A nanobody against an EsaB/YukD family protein, mutant by mutant

The surface that the nanobody covered on its target, an EsaB/YukD family protein from unclassified Bacillota, spanned exposed strands, an adjacent helix and a short loop. No binding was measured; every structure and outcome here was computed by a predictive model.

Target: MNSEKILIEINVAGVNRSFDCIVPRTLPARLLCRGFLELVEQSMGIPFGSYRQALLMSERTGRILSPEQTLDDADIDSGDTLYLV

Starting nanobody: QVQLQESGGGLVQAGGSLRLSCAASGTIDSTNAMGWYRQAPGKEREFVAAITSSGTTLYADSVKGRFTISRDNAKNTVYLQMNSLKPEDTAVYYCAVFIPLNGFFLFEKYWGQGTQVTVSS

Modelled complex:
Amino acid sequence: MNSEKILIEINVAGVNRSFDCIVPRTLPARLLCRGFLELVEQSMGIPFGSYRQALLMSERTGRILSPEQTLDDADIDSGDTLYLV
Amino acid sequence: QVQLQESGGGLVQAGGSLRLSCAASGTIDSTNAMGWYRQAPGKEREFVAAITSSGTTLYADSVKGRFTISRDNAKNTVYLQMNSLKPEDTAVYYCAVFIPLNGFFLFEKYWGQGTQVTVSS
Repeated sequence: MNSEKILIEINVAGVNRSFDCIVPRTLPARLLCRGFLELVEQSMGIPFGSYRQALLMSERTGRILSPEQTLDDADIDSGDTLYLV
Repeated sequence: QVQLQESGGGLVQAGGSLRLSCAASGTIDSTNAMGWYRQAPGKEREFVAAITSSGTTLYADSVKGRFTISRDNAKNTVYLQMNSLKPEDTAVYYCAVFIPLNGFFLFEKYWGQGTQVTVSS
């Protein structure tokens, strides 16, 4: 399957909250992290100081995505969950 | 406020077909993505399929080729055609609507009550 977008879930481990994201397959992990943190902090007023250097980890594989990996590079597809660690 | 009404579940033999429907009403329209999730006993809820307002479809690998999601924008209704059903497809199927948040197209989900699908071997 080669859809340009995928539907994933991001779980913010520290607060046990989950959010759904429809994002391009070619989105680098660093941009996903940055955009996600900005939105959640603005919307919920949660201080994310401890997440300043946050990384994404695949639930399915247990591997941490490097900042420059795209979701395709990391073999992430619709239905996958990522943890913000 | 959103109301979701699922229908079409039931008991079916392996290899059979079912068509699920979900009508949405309230503060939602054809610009919201909609989809289906399922939860089998003793398992976590899992994604099945979604369809965007533009008609883009997304599927979990486990159902590709067997399930087809579609929507009728005039009725705010999403359908899941399930063919070649297997006992592993037995689950409560939940309709979902995705409510956009600001930013990178992040969403929150709103759930229906679920409809039981049971596939006998």

Numbering runs sequentially along each chain, not by an antibody scheme. Initially, the nanobody's framework Phe47 rested on the target's Leu7, Ser78 and Gly79, CDR2 lay against the first strand, and CDR3 reached target Asp20, Ile22 and the helix. Each mutant was compared with the baseline, the best design up to that point. Substitutions were always in the nanobody.

The first mutant changed Tyr59 to Phe in CDR2 and Lys109 to Tyr in CDR3. Tyr59 had grazed the target's Ser78, while Lys109 had formed a salt bridge with its Asp20. Predicted affinity decreased. No reliable complex emerged; losing the charge pair was a plausible but unisolated cause.

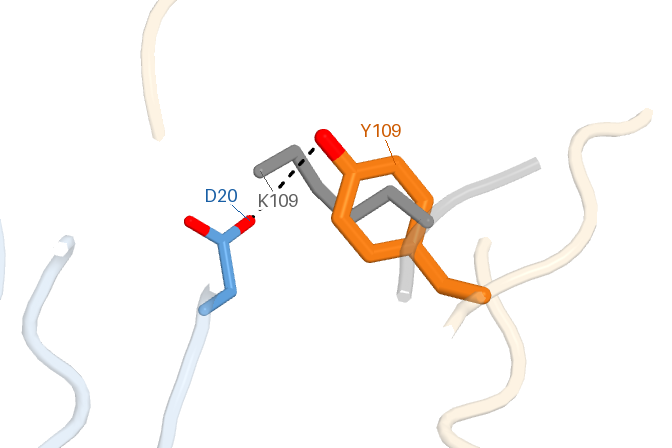
Lys109 to Tyr near Asp20, with the old side chain gray, the new one orange and target residues blue. Only one of the repeated predictions is pictured each time, with dashes for its possible hydrogen bonds; a bond that most other predictions lack is treated as absent in the text.

Next came Leu58 to Phe and Leu106 to Val. Leu58 had lain against target Lys5, Ile6 and Leu7, and Leu106 against Phe36 and Leu39. The pair was predicted to be strongly beneficial and became the baseline. Phe58 additionally reached target Ile22, while Val106 traded Leu39 for Phe19. The nanobody's Glu108 also met Phe19 and its Lys109 gained a salt bridge to Glu9, though its Lys64 lost one to Asp77. Better hydrophobic fit probably helped, but neither substitution could be credited alone.

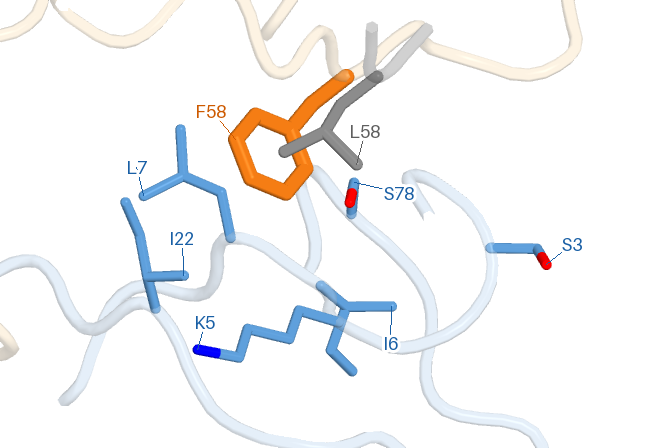
Leu58 to Phe beside target Lys5, Ile6, Leu7 and Ile22.

Thr52 to Ile was paired with Val106 to Ile. Thr52 had skimmed target Ile22, and Val106 had touched Phe19 and Phe36. This mutant was predicted to be deleterious. Ile52 remained marginal, and Ile106 added target Cys21 and Leu39, so the contacts did not explain the loss.

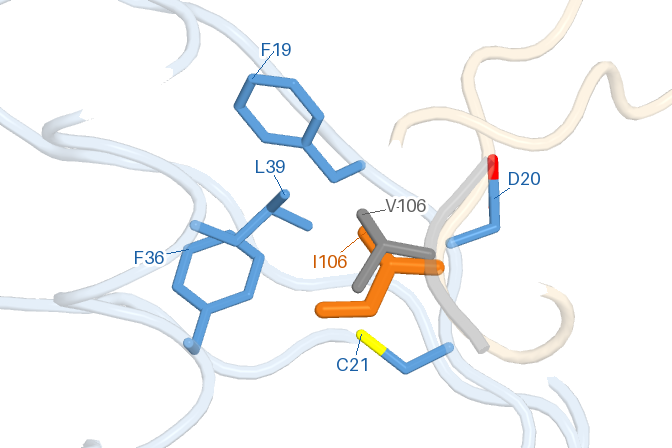
Val106 to Ile among target Phe19, Cys21, Phe36 and Leu39.

Another mutant combined Ala50 to Leu in CDR2 with Phe107 to Tyr. Ala50 had brushed target Leu7; Phe107 had covered Asp20 and Ile22, hydrogen bonding to Asp20 backbone to backbone. Predicted affinity fell. Tyr107 kept those contacts, Leu50 pressed on Leu7 and nanobody Phe105 met Cys21, but Glu108 left target Phe19. Extra bulk at 50 may have shifted the fit.

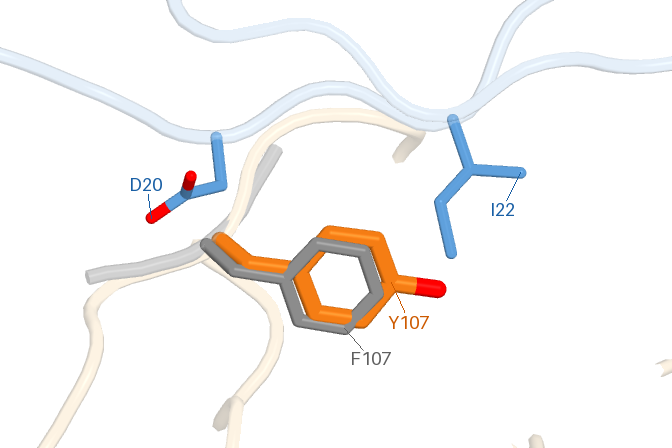
Phe107 to Tyr beside target Asp20 and Ile22.

Phe107 to Glu, made alone, replaced that same ring over target Asp20 and Ile22. Predicted affinity dropped sharply. The model found no dependable binding arrangement, probably because a carboxylate would repel Asp20 and cover hydrophobic Ile22 poorly.

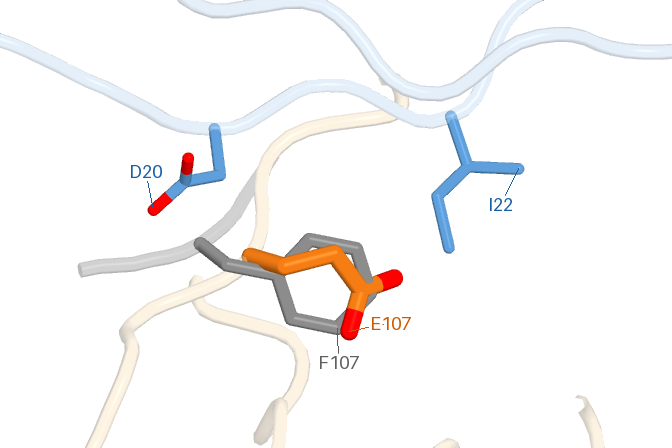
Phe107 to Glu near target Asp20 and Ile22.

Phe58 to Asn, also alone, exchanged the ring lying across target Lys5, Ile6, Leu7 and Ile22. It was predicted to be highly deleterious. The complex could not be placed with confidence, suggesting that a small polar amide suited this largely nonpolar patch badly.

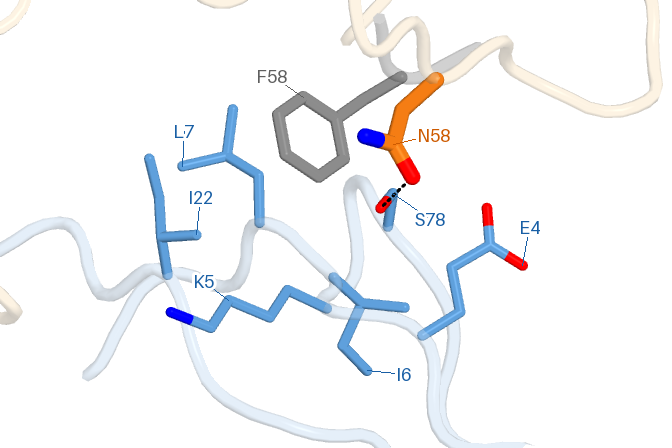
Phe58 to Asn near target Lys5, Ile6, Leu7 and Ile22.

Thr57 to Ser, Phe58 to Val and Leu101 to Gly came together. Thr57 had no lasting contact, Phe58 covered the target's first strand, and Leu101 in CDR3 touched its Phe19 and Met44. A large decrease in predicted affinity followed. No reliable arrangement emerged, perhaps because two hydrophobic contacts shrank at once.

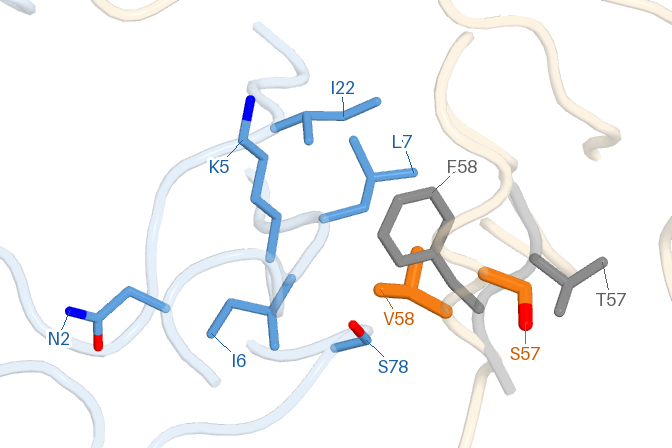
Phe58 to Val and Thr57 to Ser near target Lys5, Ile6, Leu7 and Ile22.

Tyr59 to Phe returned alongside Phe107 to Asp, altering the residues beside target Ser78 and over Asp20 and Ile22, respectively. The combination was predicted to be strongly deleterious. Phe59 still grazed Ser78, but Asp107 left Asp20 and Ile22 for a hydrogen bond involving the backbone with target Arg17. Nanobody Phe105 lost its backbone bond to Ile22, Val106 its contact with Phe19, and Glu108 its salt bridge to Arg17. An acid at 107 again seemed to dislodge CDR3.

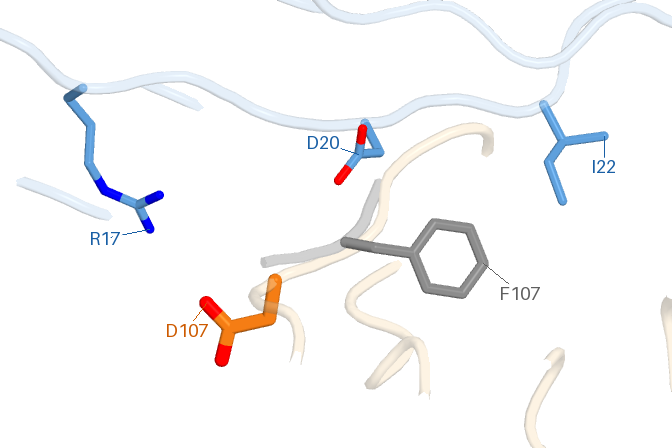
Phe107 to Asp with target Arg17, Asp20 and Ile22.

The next mutant carried Phe58 to Met, Phe98 to Arg and Phe105 to Leu. Phe58 had covered the first strand, Phe98 in CDR3 had touched target Leu7 and Asp20, and Phe105 had bonded to the Ile22 backbone. Predicted affinity decreased greatly. With three rings gone and no trustworthy complex, the cause could not be assigned.

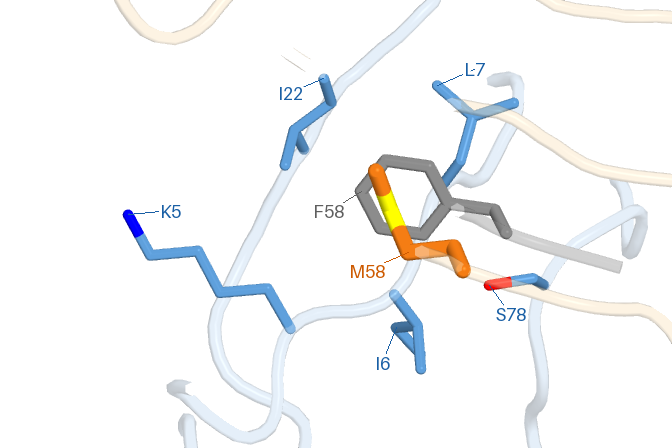
Phe58 to Met near target Lys5, Ile6, Leu7 and Ile22.

Thr56 to Gly accompanied Phe58 to Tyr and Val106 to Thr. Thr56 had no steady partner, whereas Phe58 and Val106 sat on the target's Leu7 and Phe19 patches. This was predicted to be very deleterious. The binding arrangement became uncertain, possibly because hydroxyl groups entered both nonpolar sites.

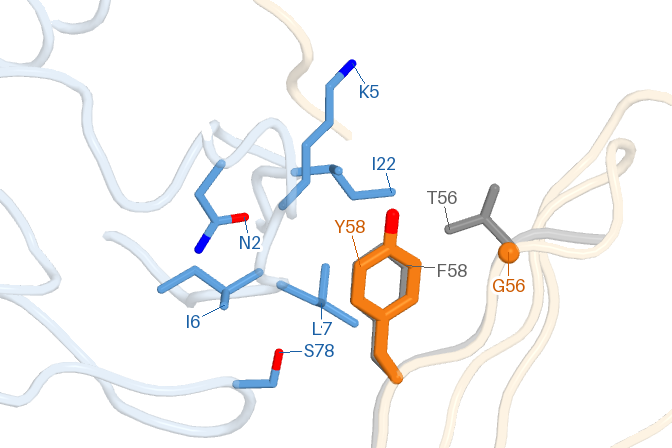
Phe58 to Tyr and Thr56 to Gly near target Lys5, Leu7 and Ile22.

Leu101 to Pro and Phe105 to Leu altered residues that had touched target Phe19 and Met44 and the Ile22 backbone, respectively. Predicted affinity fell steeply. No confident complex was obtained; proline's restricted backbone or the lost ring may have reshaped CDR3.

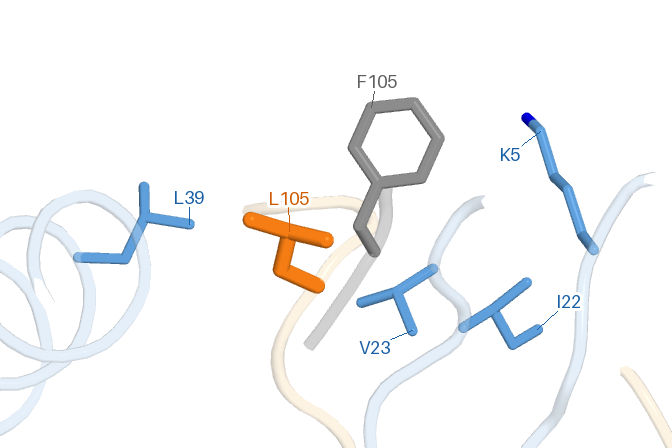
Phe105 to Leu near target Ile22, Val23 and Leu39.

Thr52 to Gly, Phe98 to Tyr and Leu101 to Phe followed. The old residues had respectively skimmed target Ile22, touched Leu7 and Asp20, and touched Phe19 and Met44. The mutant was predicted to be deleterious. Gly52 lost contact, Tyr98 kept its partners, and Phe101 swapped Met44 for Ser43. Nanobody Lys64 regained target Asp77 and Asn102 bonded to the Leu39 backbone, leaving no clear explanation.

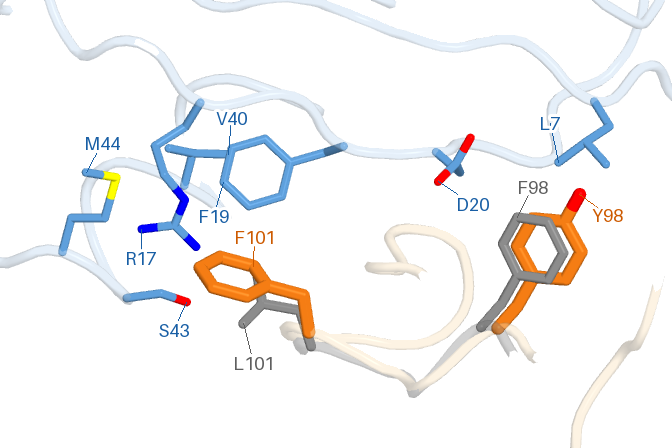
Leu101 to Phe and Phe98 to Tyr among target Leu7, Phe19, Asp20, Ser43 and Met44.

Thr56 to Val, at a position without steady contact, joined Phe105 to Tyr and Phe107 to Trp, whose backbones had bonded to target Ile22 and Asp20. Predicted affinity decreased markedly. Val56 stayed clear, and Trp107 kept its contacts and added Cys21, but Tyr105 touched Leu39 and lacked the Ile22 bond. Larger rings may have strained the backbone pairing.

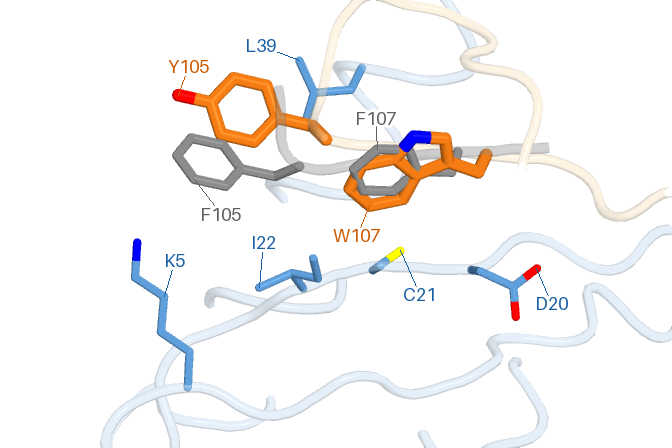
Phe107 to Trp and Phe105 to Tyr beside target Asp20, Cys21, Ile22 and Leu39.

Ala50 to Tyr and Tyr59 to Ile changed residues that had only brushed target Leu7 and Ser78. They were predicted to be severely deleterious. No reliable complex emerged; as with leucine, a large side chain at 50 may have lacked room.

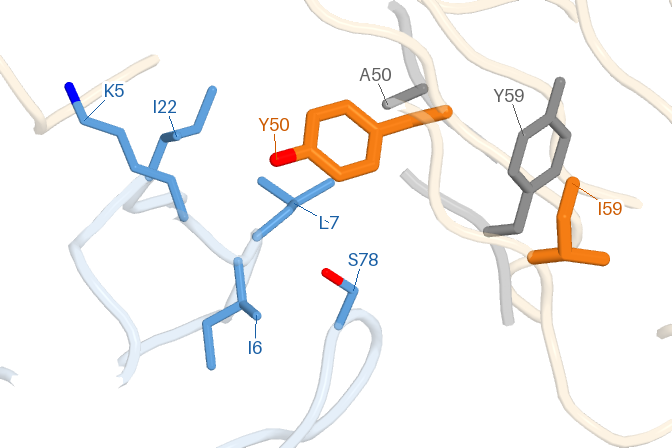
Ala50 to Tyr and Tyr59 to Ile near target Leu7 and Ser78.

Thr57 to Ser was then tested alone, at a position with no lasting target contact. It was predicted to be neutral, and the baseline stayed. Ser57 was equally uninvolved, suggesting that the earlier triple mutant had suffered from its substitutions at 58 or 101.

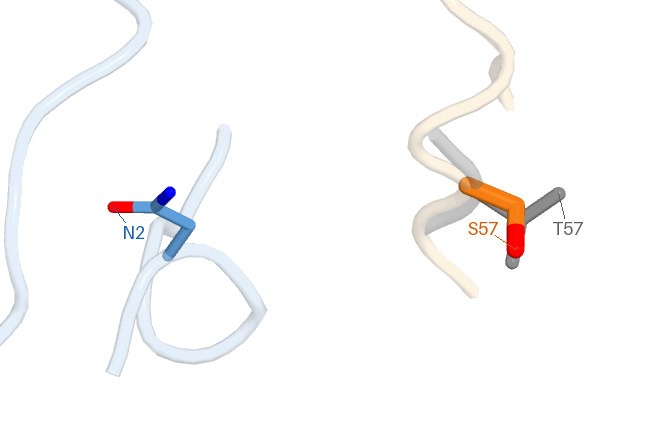
Thr57 to Ser near target Asn2.

Phe58 to Tyr and Phe107 to Met replaced the rings on the target's first strand and on Asp20, which both touched Ile22. Predicted affinity declined. Tyr58 lost target Lys5, while Met107 kept its contacts and added Cys21. Nanobody Phe104 gained Leu39, but Phe105 lost its backbone bond to Ile22, which may have outweighed the gains.

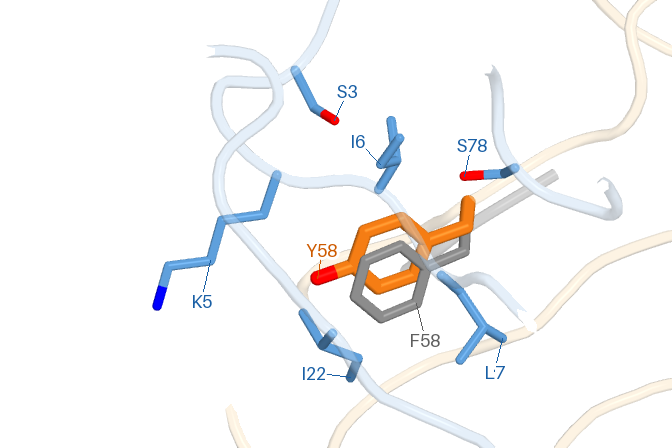
Phe58 to Tyr beside target Lys5, Ile6, Leu7 and Ile22.

Lys109 to Arg changed the residue that formed salt bridges with target Glu9 and Asp20. This single substitution was predicted to be beneficial and entered the baseline. Arg109 kept the same partners; its broad guanidinium group probably engaged the two carboxylates more effectively.

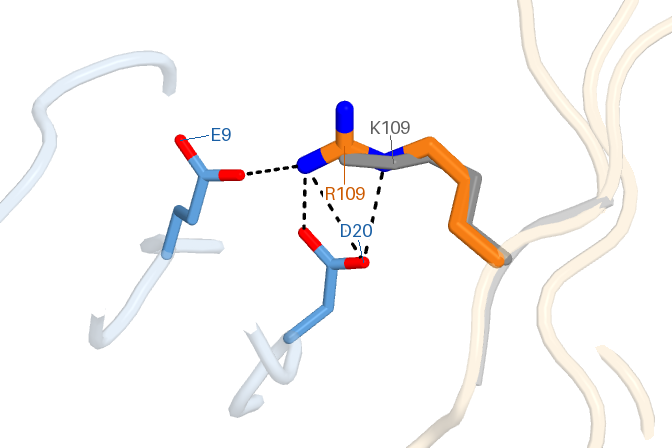
Lys109 to Arg with target Glu9 and Asp20.

On that baseline came Ser54 to Gly in CDR2, Gly103 to Pro and Phe107 to Tyr. Only Phe107 had steady contacts, with target Asp20 and Ile22. Predicted affinity increased, and all three were kept. Tyr107 preserved those contacts, Gly54 and Pro103 made no lasting ones, and Val106 gained target Val40. Proline may have stiffened CDR3 favorably, but no substitution was isolated, and Tyr107 had also appeared in a poorer mutant.

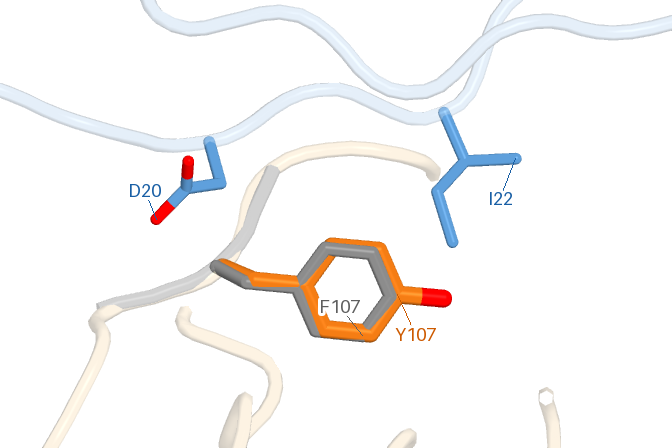
Phe107 to Tyr beside target Asp20 and Ile22.

This was the best design overall, with a confidently modelled interface and predicted affinity far above the start. It carried Gly54, Phe58, Pro103, Val106, Tyr107 and Arg109.

Final nanobody: QVQLQESGGGLVQAGGSLRLSCAASGTIDSTNAMGWYRQAPGKEREFVAAITSGGTTFYADSVKGRFTISRDNAKNTVYLQMNSLKPEDTAVYYCAVFIPLNPFFVYERYWGQGTQVTVSS

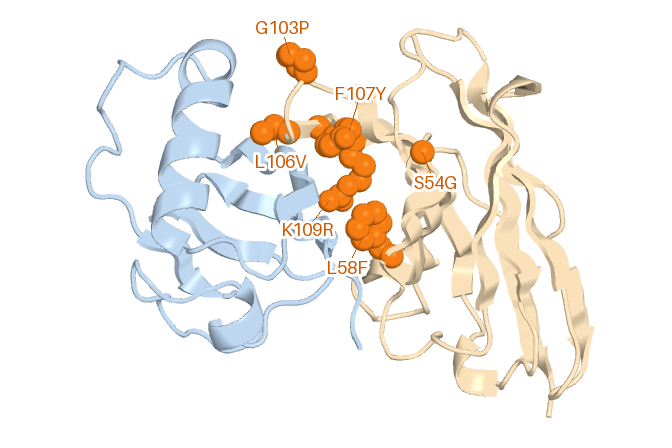
The final complex, target pale blue and nanobody pale orange, with side chains that differ from the start as orange spheres.

The predictions favored a nanobody that covered two hydrophobic patches and paired its backbone with the strand between them. On one side, Phe58, supported by Phe47 and Phe98, covered the target surface around Leu7. On the other, Leu101, Phe105 and a compact Val106 shared the target's Phe19 and helix residues Phe36, Leu39 and Val40. Positions 105 and 107 bonded to the backbones of target Ile22 and Asp20, with Phe or Tyr suiting 107. Charges were best matched by Arg109 against target Glu9 and Asp20, and Glu108 against Arg17.

The clearest things to avoid were an acid at 107 and a small polar residue at 58. Bulk at 50 and replacements of Leu101 or Phe105 also looked unfavorable, though only in combinations. Additional contacts alone did not guarantee higher predicted affinity.